Nanobody designs against a Spirochaetota DUF1320 domain-containing protein

Target sequence: MYCQINDLFNQMDSESLKRYAGEAEDTGDEYIGRVESAISKASAEIDGYLLVKYAVPLSVSEKIYPMVVKIAVDFALFNVVSRRGFGKEANEQIIFERYKNGIEYLKKISGFSEQGKNSASSGGLPLIKSPEKMFNDWRGF

Starting nanobody, numbered sequentially rather than by an antibody scheme: QVQLVETGGGLVQPGGSLRLSCTASGFTFSLSFMTWYRQAPGKQRELVAVITPSESFANYTDSVRGRFTISRDNTKNMVYLQMNSLKPEDTAVYYCNVYNSGSWGQGTQVTVSS

Folding the sequences together gives this model.
Amino acid sequence: MYCQINDLFNQMDSESLKRYAGEAEDTGDEYIGRVESAISKASAEIDGYLLVKYAVPLSVSEKIYPMVVKIAVDFALFNVVSRRGFGKEANEQIIFERYKNGIEYLKKISGFSEQGKNSASSGGLPLIKSPEKMFNDWRGF
Amino acid sequence: QVQLVETGGGLVQPGGSLRLSCTASGFTFSLSFMTWYRQAPGKQRELVAVITPSESFANYTDSVRGRFTISRDNTKNMVYLQMNSLKPEDTAVYYCNVYNSGSWGQGTQVTVSS
Repeated sequence: MYCQINDLFNQMDSESLKRYAGEAEDTGDEYIGRVESAISKASAEIDGYLLVKYAVPLSVSEKIYPMVVKIAVDFALFNVVSRRGFGKEANEQIIFERYKNGIEYLKKISGFSEQGKNSASSGGLPLIKSPEKMFNDWRGF
Repeated sequence: QVQLVETGGGLVQPGGSLRLSCTASGFTFSLSFMTWYRQAPGKQRELVAVITPSESFANYTDSVRGRFTISRDNTKNMVYLQMNSLKPEDTAVYYCNVYNSGSWGQGTQVTVSS
């Protein structure tokens, strides 16, 4: 794991996290387990990008490690917030933007490239990258 | 249970091409990073290529970059490795895998010899 639940509490208070990760049937801190799952999924996704160029899990001695920790928090928050789909709230848009920026950073430092594509105008990628589609693409962990 | 079945290996001359296929089951394929590894006799298994769940992005080790292309078909739960400009040093058993799985298929032998 590149981050812990306290790292998420430093970015979003526990009441807000409970609101996103909670269910009506919860009687206590069951939402914490869902936040821990979001952290685990964030770590697995990061490792998928890094594993060609880096030993995974990434060593704390790597120069990029602090940025990977930051990205893990961003990804875990995205996983928590996107459980219910994205609304109109500004904080949700910021979380989505940070997730996208983390993906671009990881692809760049690891050497990922588009398969058989020239530019964004080629049309080989989905023409619309909605939050729901990106959410579904990453939920399997 | 993760299950992985590799096919398409064979004997080919240097400069030749092969296309490997992998059928995968026992996990949510469309949401998983898929990989190809290879293992030459007496060597440890090494990563060759990785593809994102959305099939849009891939990465390769330097020794195969520009010669090999990983691809996937999420509707058929299949991953592929197109190998062009093959060299004798590409001789190995090739394995597909899902990232961080402890399960391996039997692999498919690729032999590149003059």

All structures and binding outcomes here are computed predictions, not laboratory measurements.

The first mutant, P53I/A58H, underperforms the starting design in silico by a wide margin. In that design, CDR2 residue Pro53 rests on target Trp138, while Ala58 makes a backbone hydrogen bond with target Ser113 and touches Gln115. The mutant has no reliable pose. Losing proline's rigidity or crowding the backbone pairing could each be responsible.

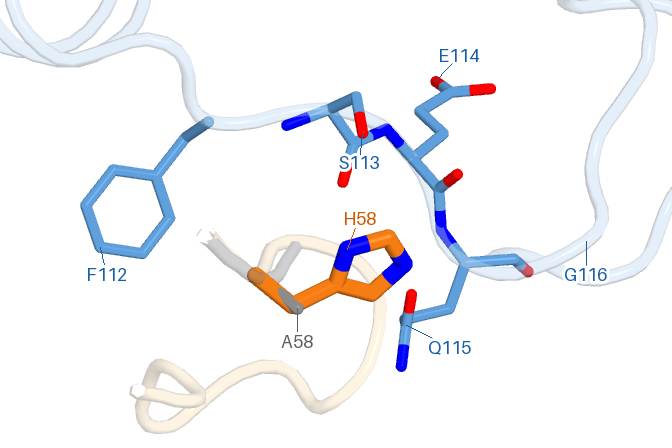
A58H overlaid on the earlier pose near target Phe112, Ser113 and Gln115, with the old side chain gray, the new one orange and target residues blue. These views use one predicted model apiece and draw its polar contacts as dashes; some don't hold up in repeat predictions, and the text doesn't count them.

L31Y/E55D outperforms the starting design in silico and becomes the incumbent. In CDR1, Leu31 lies against target Asn136 and Asp137, whereas Tyr31 reaches Arg139 and Gly140. In CDR2, Glu55 only grazes target Gln115, but Asp55 forms a salt bridge with Lys107. The shorter acid may place its charge better, though the aromatic ring could also contribute.

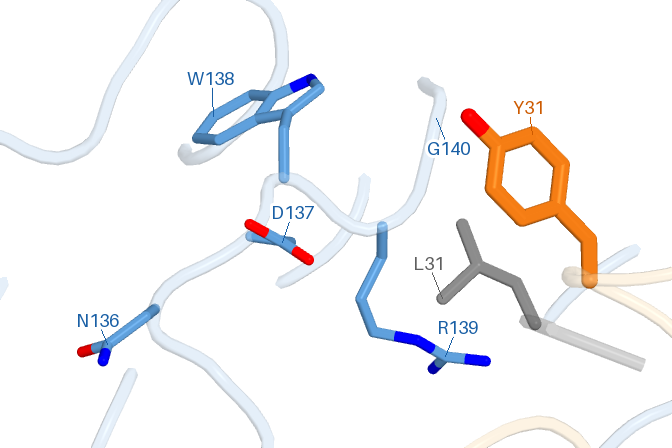
L31Y beside target Asn136, Asp137, Arg139 and Gly140.

With F33L/D55Y, predicted binding is much weaker than the incumbent's. Phe33 in CDR1 normally covers target Glu45, Gly48 and Tyr49. The edits remove that ring along with the charge that pairs with target Lys107, and no dependable pose remains to show which loss matters more.

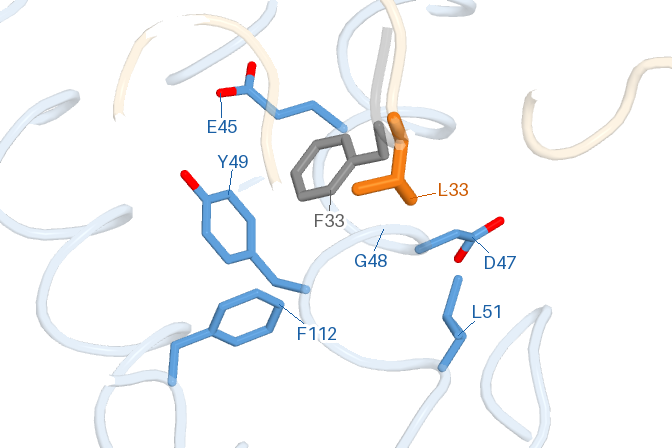
F33L overlaid on the earlier pose near target Glu45, Gly48 and Tyr49.

F57S/N59L falls far below the incumbent in silico. In CDR2, Phe57 contacts target Lys107, Phe112, Ser113 and Glu114, while Asn59 touches Val52, Gly111 and Phe112 and hydrogen-bonds to the Ser110 backbone. Serine offers little packing surface and leucine's side chain cannot hydrogen-bond, which may explain why the mutant cannot be placed with confidence.

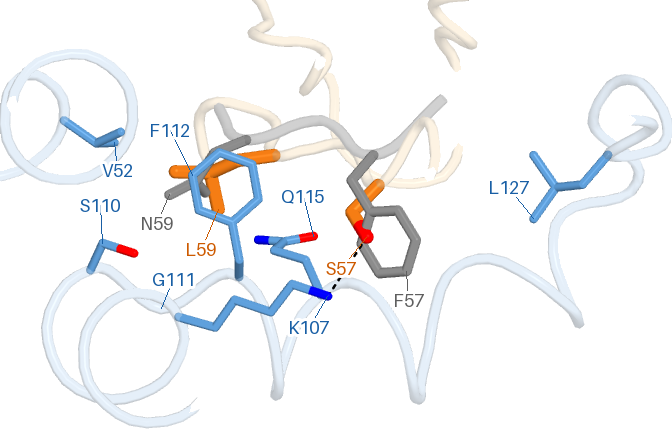
F57S and N59L near target Val52, Lys107, Ser110 and Phe112.

For Y31F/D55E, predicted binding is weaker than for the incumbent. Phe31 holds no steady contact where Tyr31 meets target Arg139 and Gly140. Glu55 gives up the Lys107 salt bridge and again just brushes Gln115, suggesting that the right charge also needs the right reach.

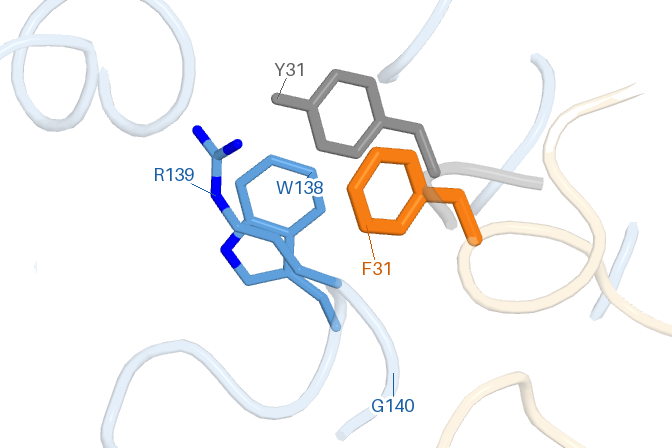
Y31F beside target Trp138, Arg139 and Gly140.

Y31W/F57L/A58L underperforms the incumbent heavily in silico. It enlarges the ring facing target Arg139 and Gly140, removes the ring lying on Lys107 and Phe112, and adds bulk where the binder's backbone pairs with Ser113. With no trustworthy pose, these effects cannot be separated.

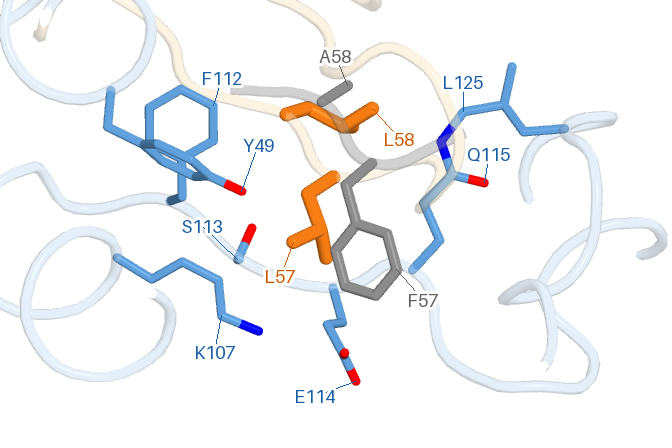
F57L and A58L near target Lys107, Phe112 and Ser113.

F33L/F57K/A58T also has far weaker predicted binding than the incumbent. The binder loses its rings against target Tyr49 and Phe112, and the pose becomes uncertain. Lys57 would bring positive charge near target Lys107, and branched Thr58 might disturb the backbone bond to Ser113.

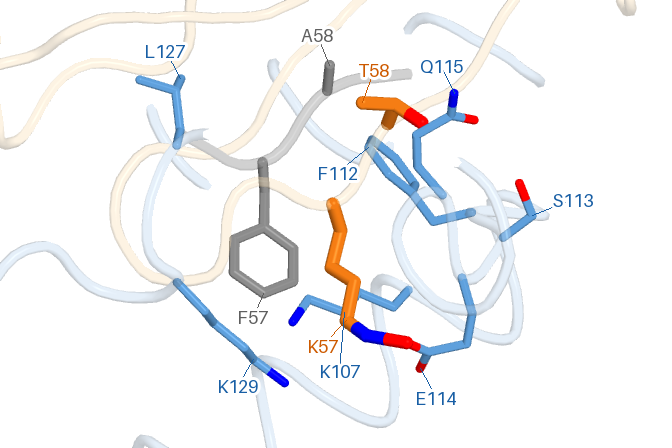
F57K and A58T near target Lys107, Phe112 and Ser113.

The mutant D55E/A58T trails the incumbent by a long way in silico. The edits affect the salt bridge to target Lys107 and the residue paired with Ser113, and no convincing complex emerges. Glu55 has allowed a pose in other designs, so suspicion falls on Thr58 or the combination.

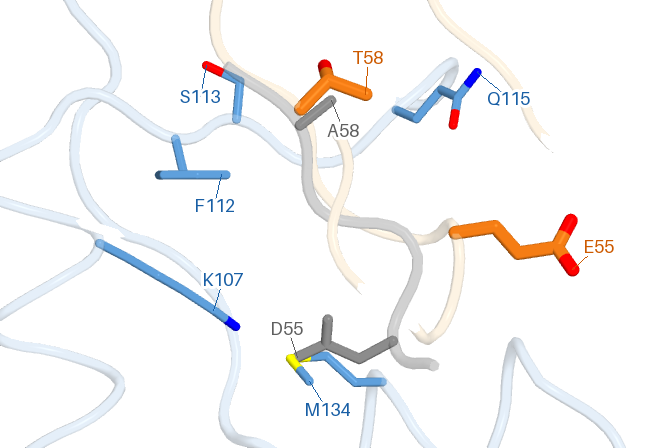
D55E and A58T near target Lys107, Ser113 and Gln115.

F33T/A58M leaves predicted binding much weaker than the incumbent's, with no settled pose. Threonine replaces the ring over target Glu45, Gly48 and Tyr49, and methionine lengthens the side chain next to Ser113. Every replacement of binder Ala58 so far is larger and accompanies a steep drop, though none comes alone.

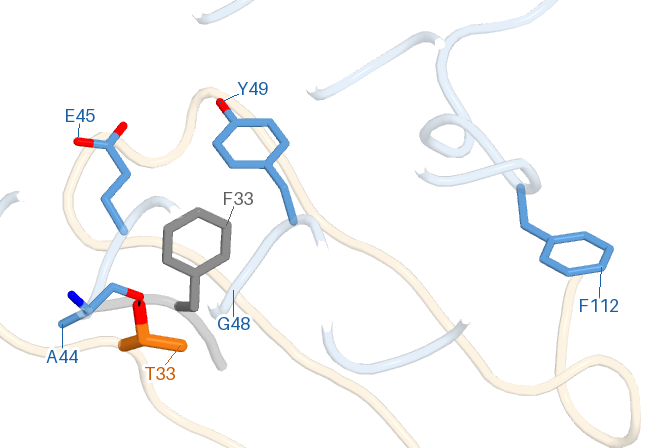
F33T near target Glu45, Gly48 and Tyr49.

Y31R/F33I/S56I strongly underperforms the incumbent in silico. Arg31 touches target Trp138 instead of Arg139 and Gly140, and Ile33 keeps Gly48 and Tyr49 but loses Glu45. In CDR2, Ile56 retains serine's backbone bond to target Gln115 and adds packing there. Farther away, binder Asn59 leaves target Gly111, and Tyr99 in CDR3 loses its hydrogen bond to target Asp47. These scattered losses seem to outweigh the local gain.

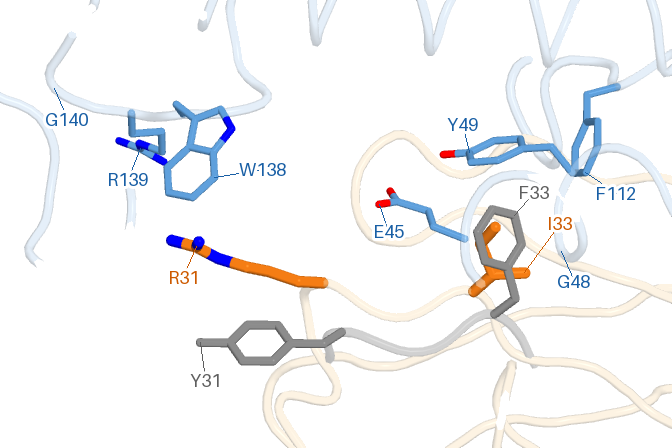
Y31R and F33I near target Gly48, Tyr49, Trp138 and Arg139.

F33P/S54K gives stronger predicted binding and takes over as the incumbent. Ser54 in CDR2 has no steady partner, but Lys54 forms a salt bridge with target Glu45, hydrogen-bonds to Asn79 and lies along the target's Tyr99 and Trp138. Compact Pro33 sits on target Ala44 and Gly48, whose small side chains permit a close approach.

The pose shifts as well. Binder Tyr31 gains target Lys41 and a hydrogen bond to the Trp138 backbone, Val50 moves from target Val52 and Phe112 to Gly48, and Thr52 also leaves Phe112. Proline may make room for lysine's polar contacts, but neither edit is tested alone.

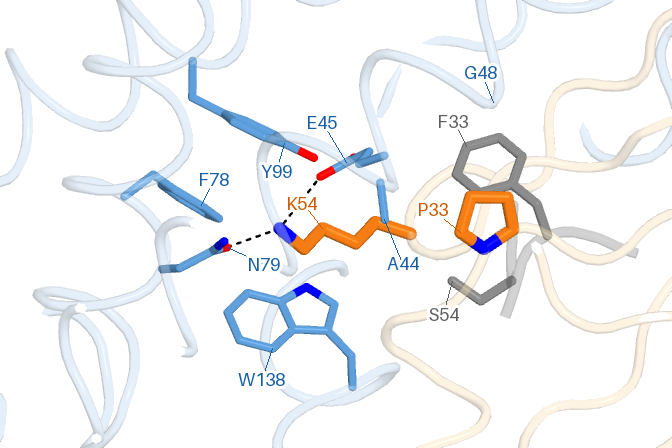
F33P and S54K near target Ala44, Glu45, Gly48, Asn79 and Trp138.

With P33L/T52F/K54N, predicted binding is far weaker than for the new incumbent. Leu33 keeps target Gly48 but loses Ala44, while Phe52 adds Glu45 to the Gly48 and Tyr49 contacts that threonine makes. Asn54, short and neutral, holds none of lysine's partners. The binder shifts, and its Tyr31 loses target Lys41 and Trp138. Added bulk apparently cannot make up for these losses.

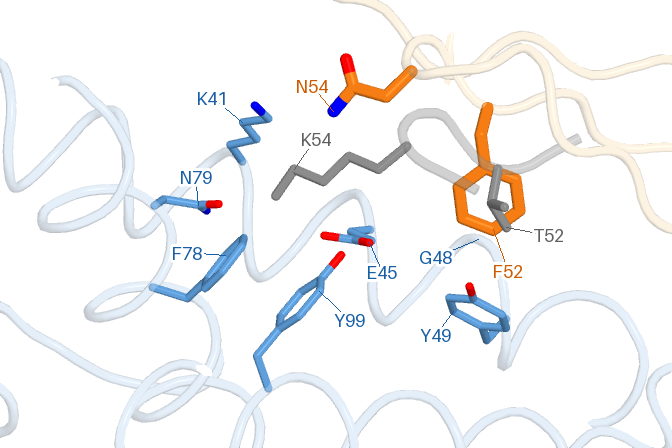
T52F and K54N near target Glu45, Gly48, Tyr49 and Asn79.

T35S/D55E substantially underperforms the incumbent in silico. Thr35 in CDR1 only skims target Leu51, and Ser35 has no lasting contact. Asp55, which in the incumbent bonds to both target Tyr49 and Lys107, gives way to a glutamate lying against Leu127 and Met134. Binder Tyr60 picks up target Gln115, but trading polar partners for nonpolar neighbors probably costs the acid more.

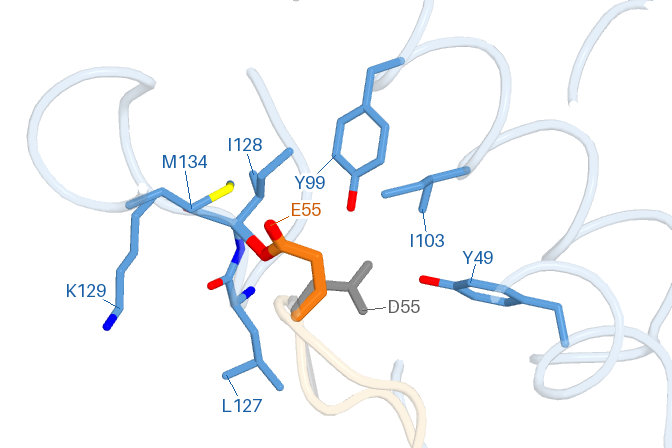
D55E near target Tyr49, Leu127 and Met134.

Y31L/P33F/D55E has much weaker predicted binding than the incumbent. Leu31 holds none of tyrosine's contacts with target Lys41, Trp138 and Phe141, and Glu55 exchanges Tyr49 and Lys107 for a glancing touch on Gln115. Phe33 returns to target Glu45, Gly48 and Tyr49, and the pose slides back, with binder Val50 and Thr52 on target Phe112 again. Lys54 is still present, so it does not seem able to hold the newer pose alone.

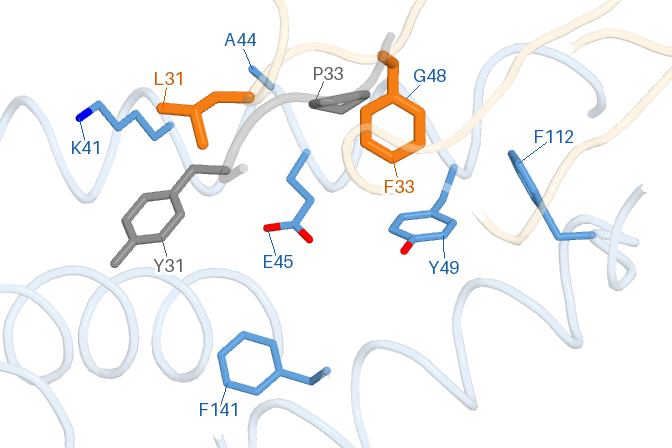
Y31L and P33F near target Lys41, Glu45, Gly48 and Phe141.

In silico, Y31H/D55S falls well short of the incumbent. His31 touches and hydrogen-bonds to target Lys41 but loses Trp138 and Phe141, while Ser55 finds no steady partner. As the pose moves, binder Lys54 loses its packing on target Glu45 and its bond to Asn79. The residues at 31 and 55 may therefore help hold the lysine in place.

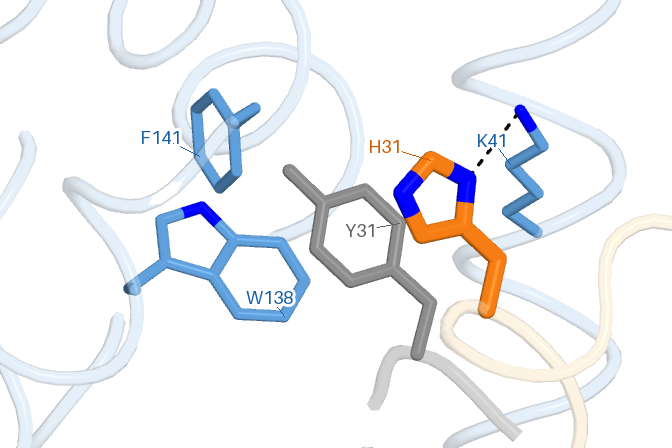
Y31H beside target Lys41, Trp138 and Phe141.

Y31F/F57W/Y99I outperforms the incumbent in silico and replaces it. Phe31 loses the bond to the target's Trp138 backbone but still contacts Lys41, Trp138 and Phe141, so the ring seems sufficient in this pose. Trp57 keeps target Tyr49 and Lys107 and lets go of Phe112. Ile99 stays on target Ala44 and Asp47 but loses Val56 and the hydrogen bond to Asp47, which binder Asn100 now supplies. The contacts do not clearly explain the gain or single out an edit.

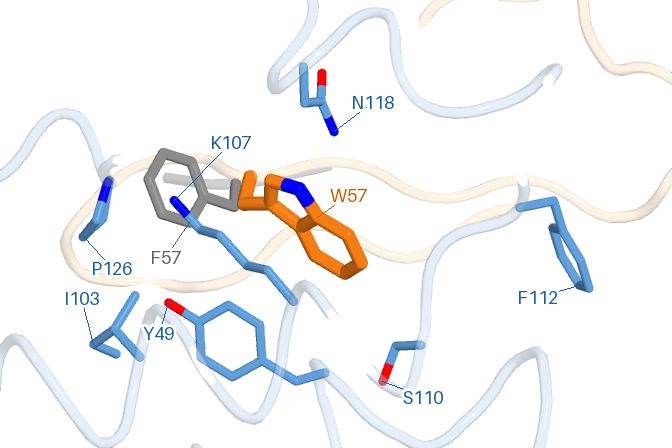
F57W near target Tyr49, Lys107 and Phe112.

For F31G/T52D, predicted binding is far weaker than the incumbent's, and no credible pose appears. Glycine removes the ring that meets target Lys41, Trp138 and Phe141. Aspartate puts a charge against target Gly48 and Tyr49, where shedding its water is probably costly.

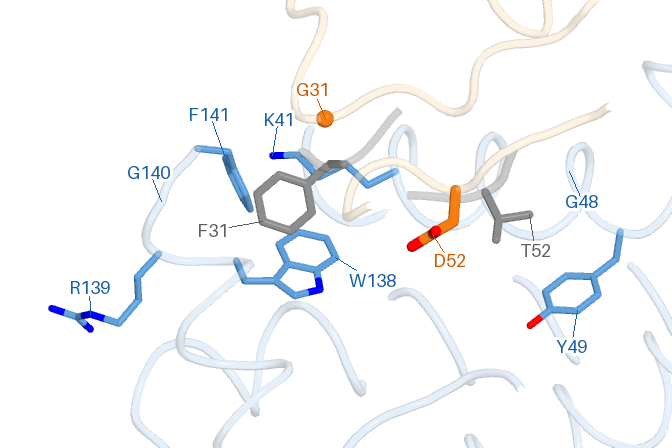
F31G and T52D near target Lys41, Gly48, Tyr49, Trp138 and Phe141.

The best design overall is the Y31F/F57W/Y99I mutant, which differs from the start by L31F/F33P/S54K/E55D/F57W/Y99I. Its modelled interface is confident, and its predicted binding is far stronger than the starting nanobody's.

Final sequence: QVQLVETGGGLVQPGGSLRLSCTASGFTFSFSPMTWYRQAPGKQRELVAVITPKDSWANYTDSVRGRFTISRDNTKNMVYLQMNSLKPEDTAVYYCNVINSGSWGQGTQVTVSS

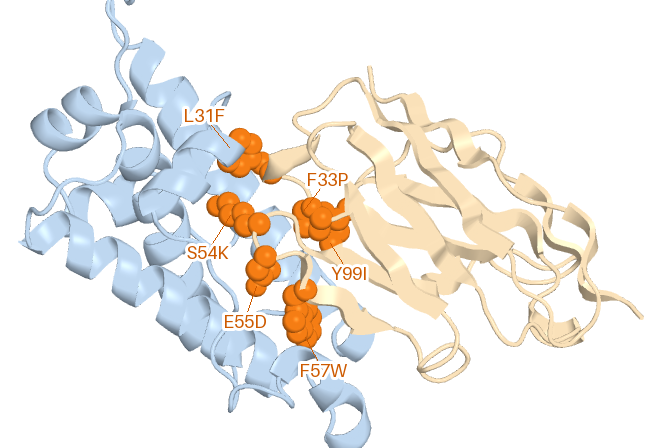
The whole final complex, with the target pale blue, the binder pale orange and side chains that differ from the start as orange spheres.

The predictions favor a binder that fits closely along the target's helical surface from Lys41 to Val52. That means phenylalanine or tyrosine at binder position 31 against target Lys41, Trp138 and Phe141, and compact Pro33 over Ala44 and Gly48. Binder Leu47, Val50 and Thr52 cover the patch formed by target Gly48, Tyr49, Leu51 and Val52, while binder Ile99 and Asn100 meet target Asp47.

In CDR2, the predictions favor well-placed charges: Lys54 for target Glu45 and Asn79, and Asp55 for target Lys107 and Tyr49. They also favor an aromatic residue at 57 against that same lysine and tyrosine, and keeping Asn59 for the target's Ser110 backbone.

The changes to avoid are lengthening or neutralizing binder Asp55, removing the rings at 31 or 57, enlarging Ala58, and placing leucine, isoleucine or threonine at 33. Since every mutant combines edits, these preferences are inferred from patterns across the designs.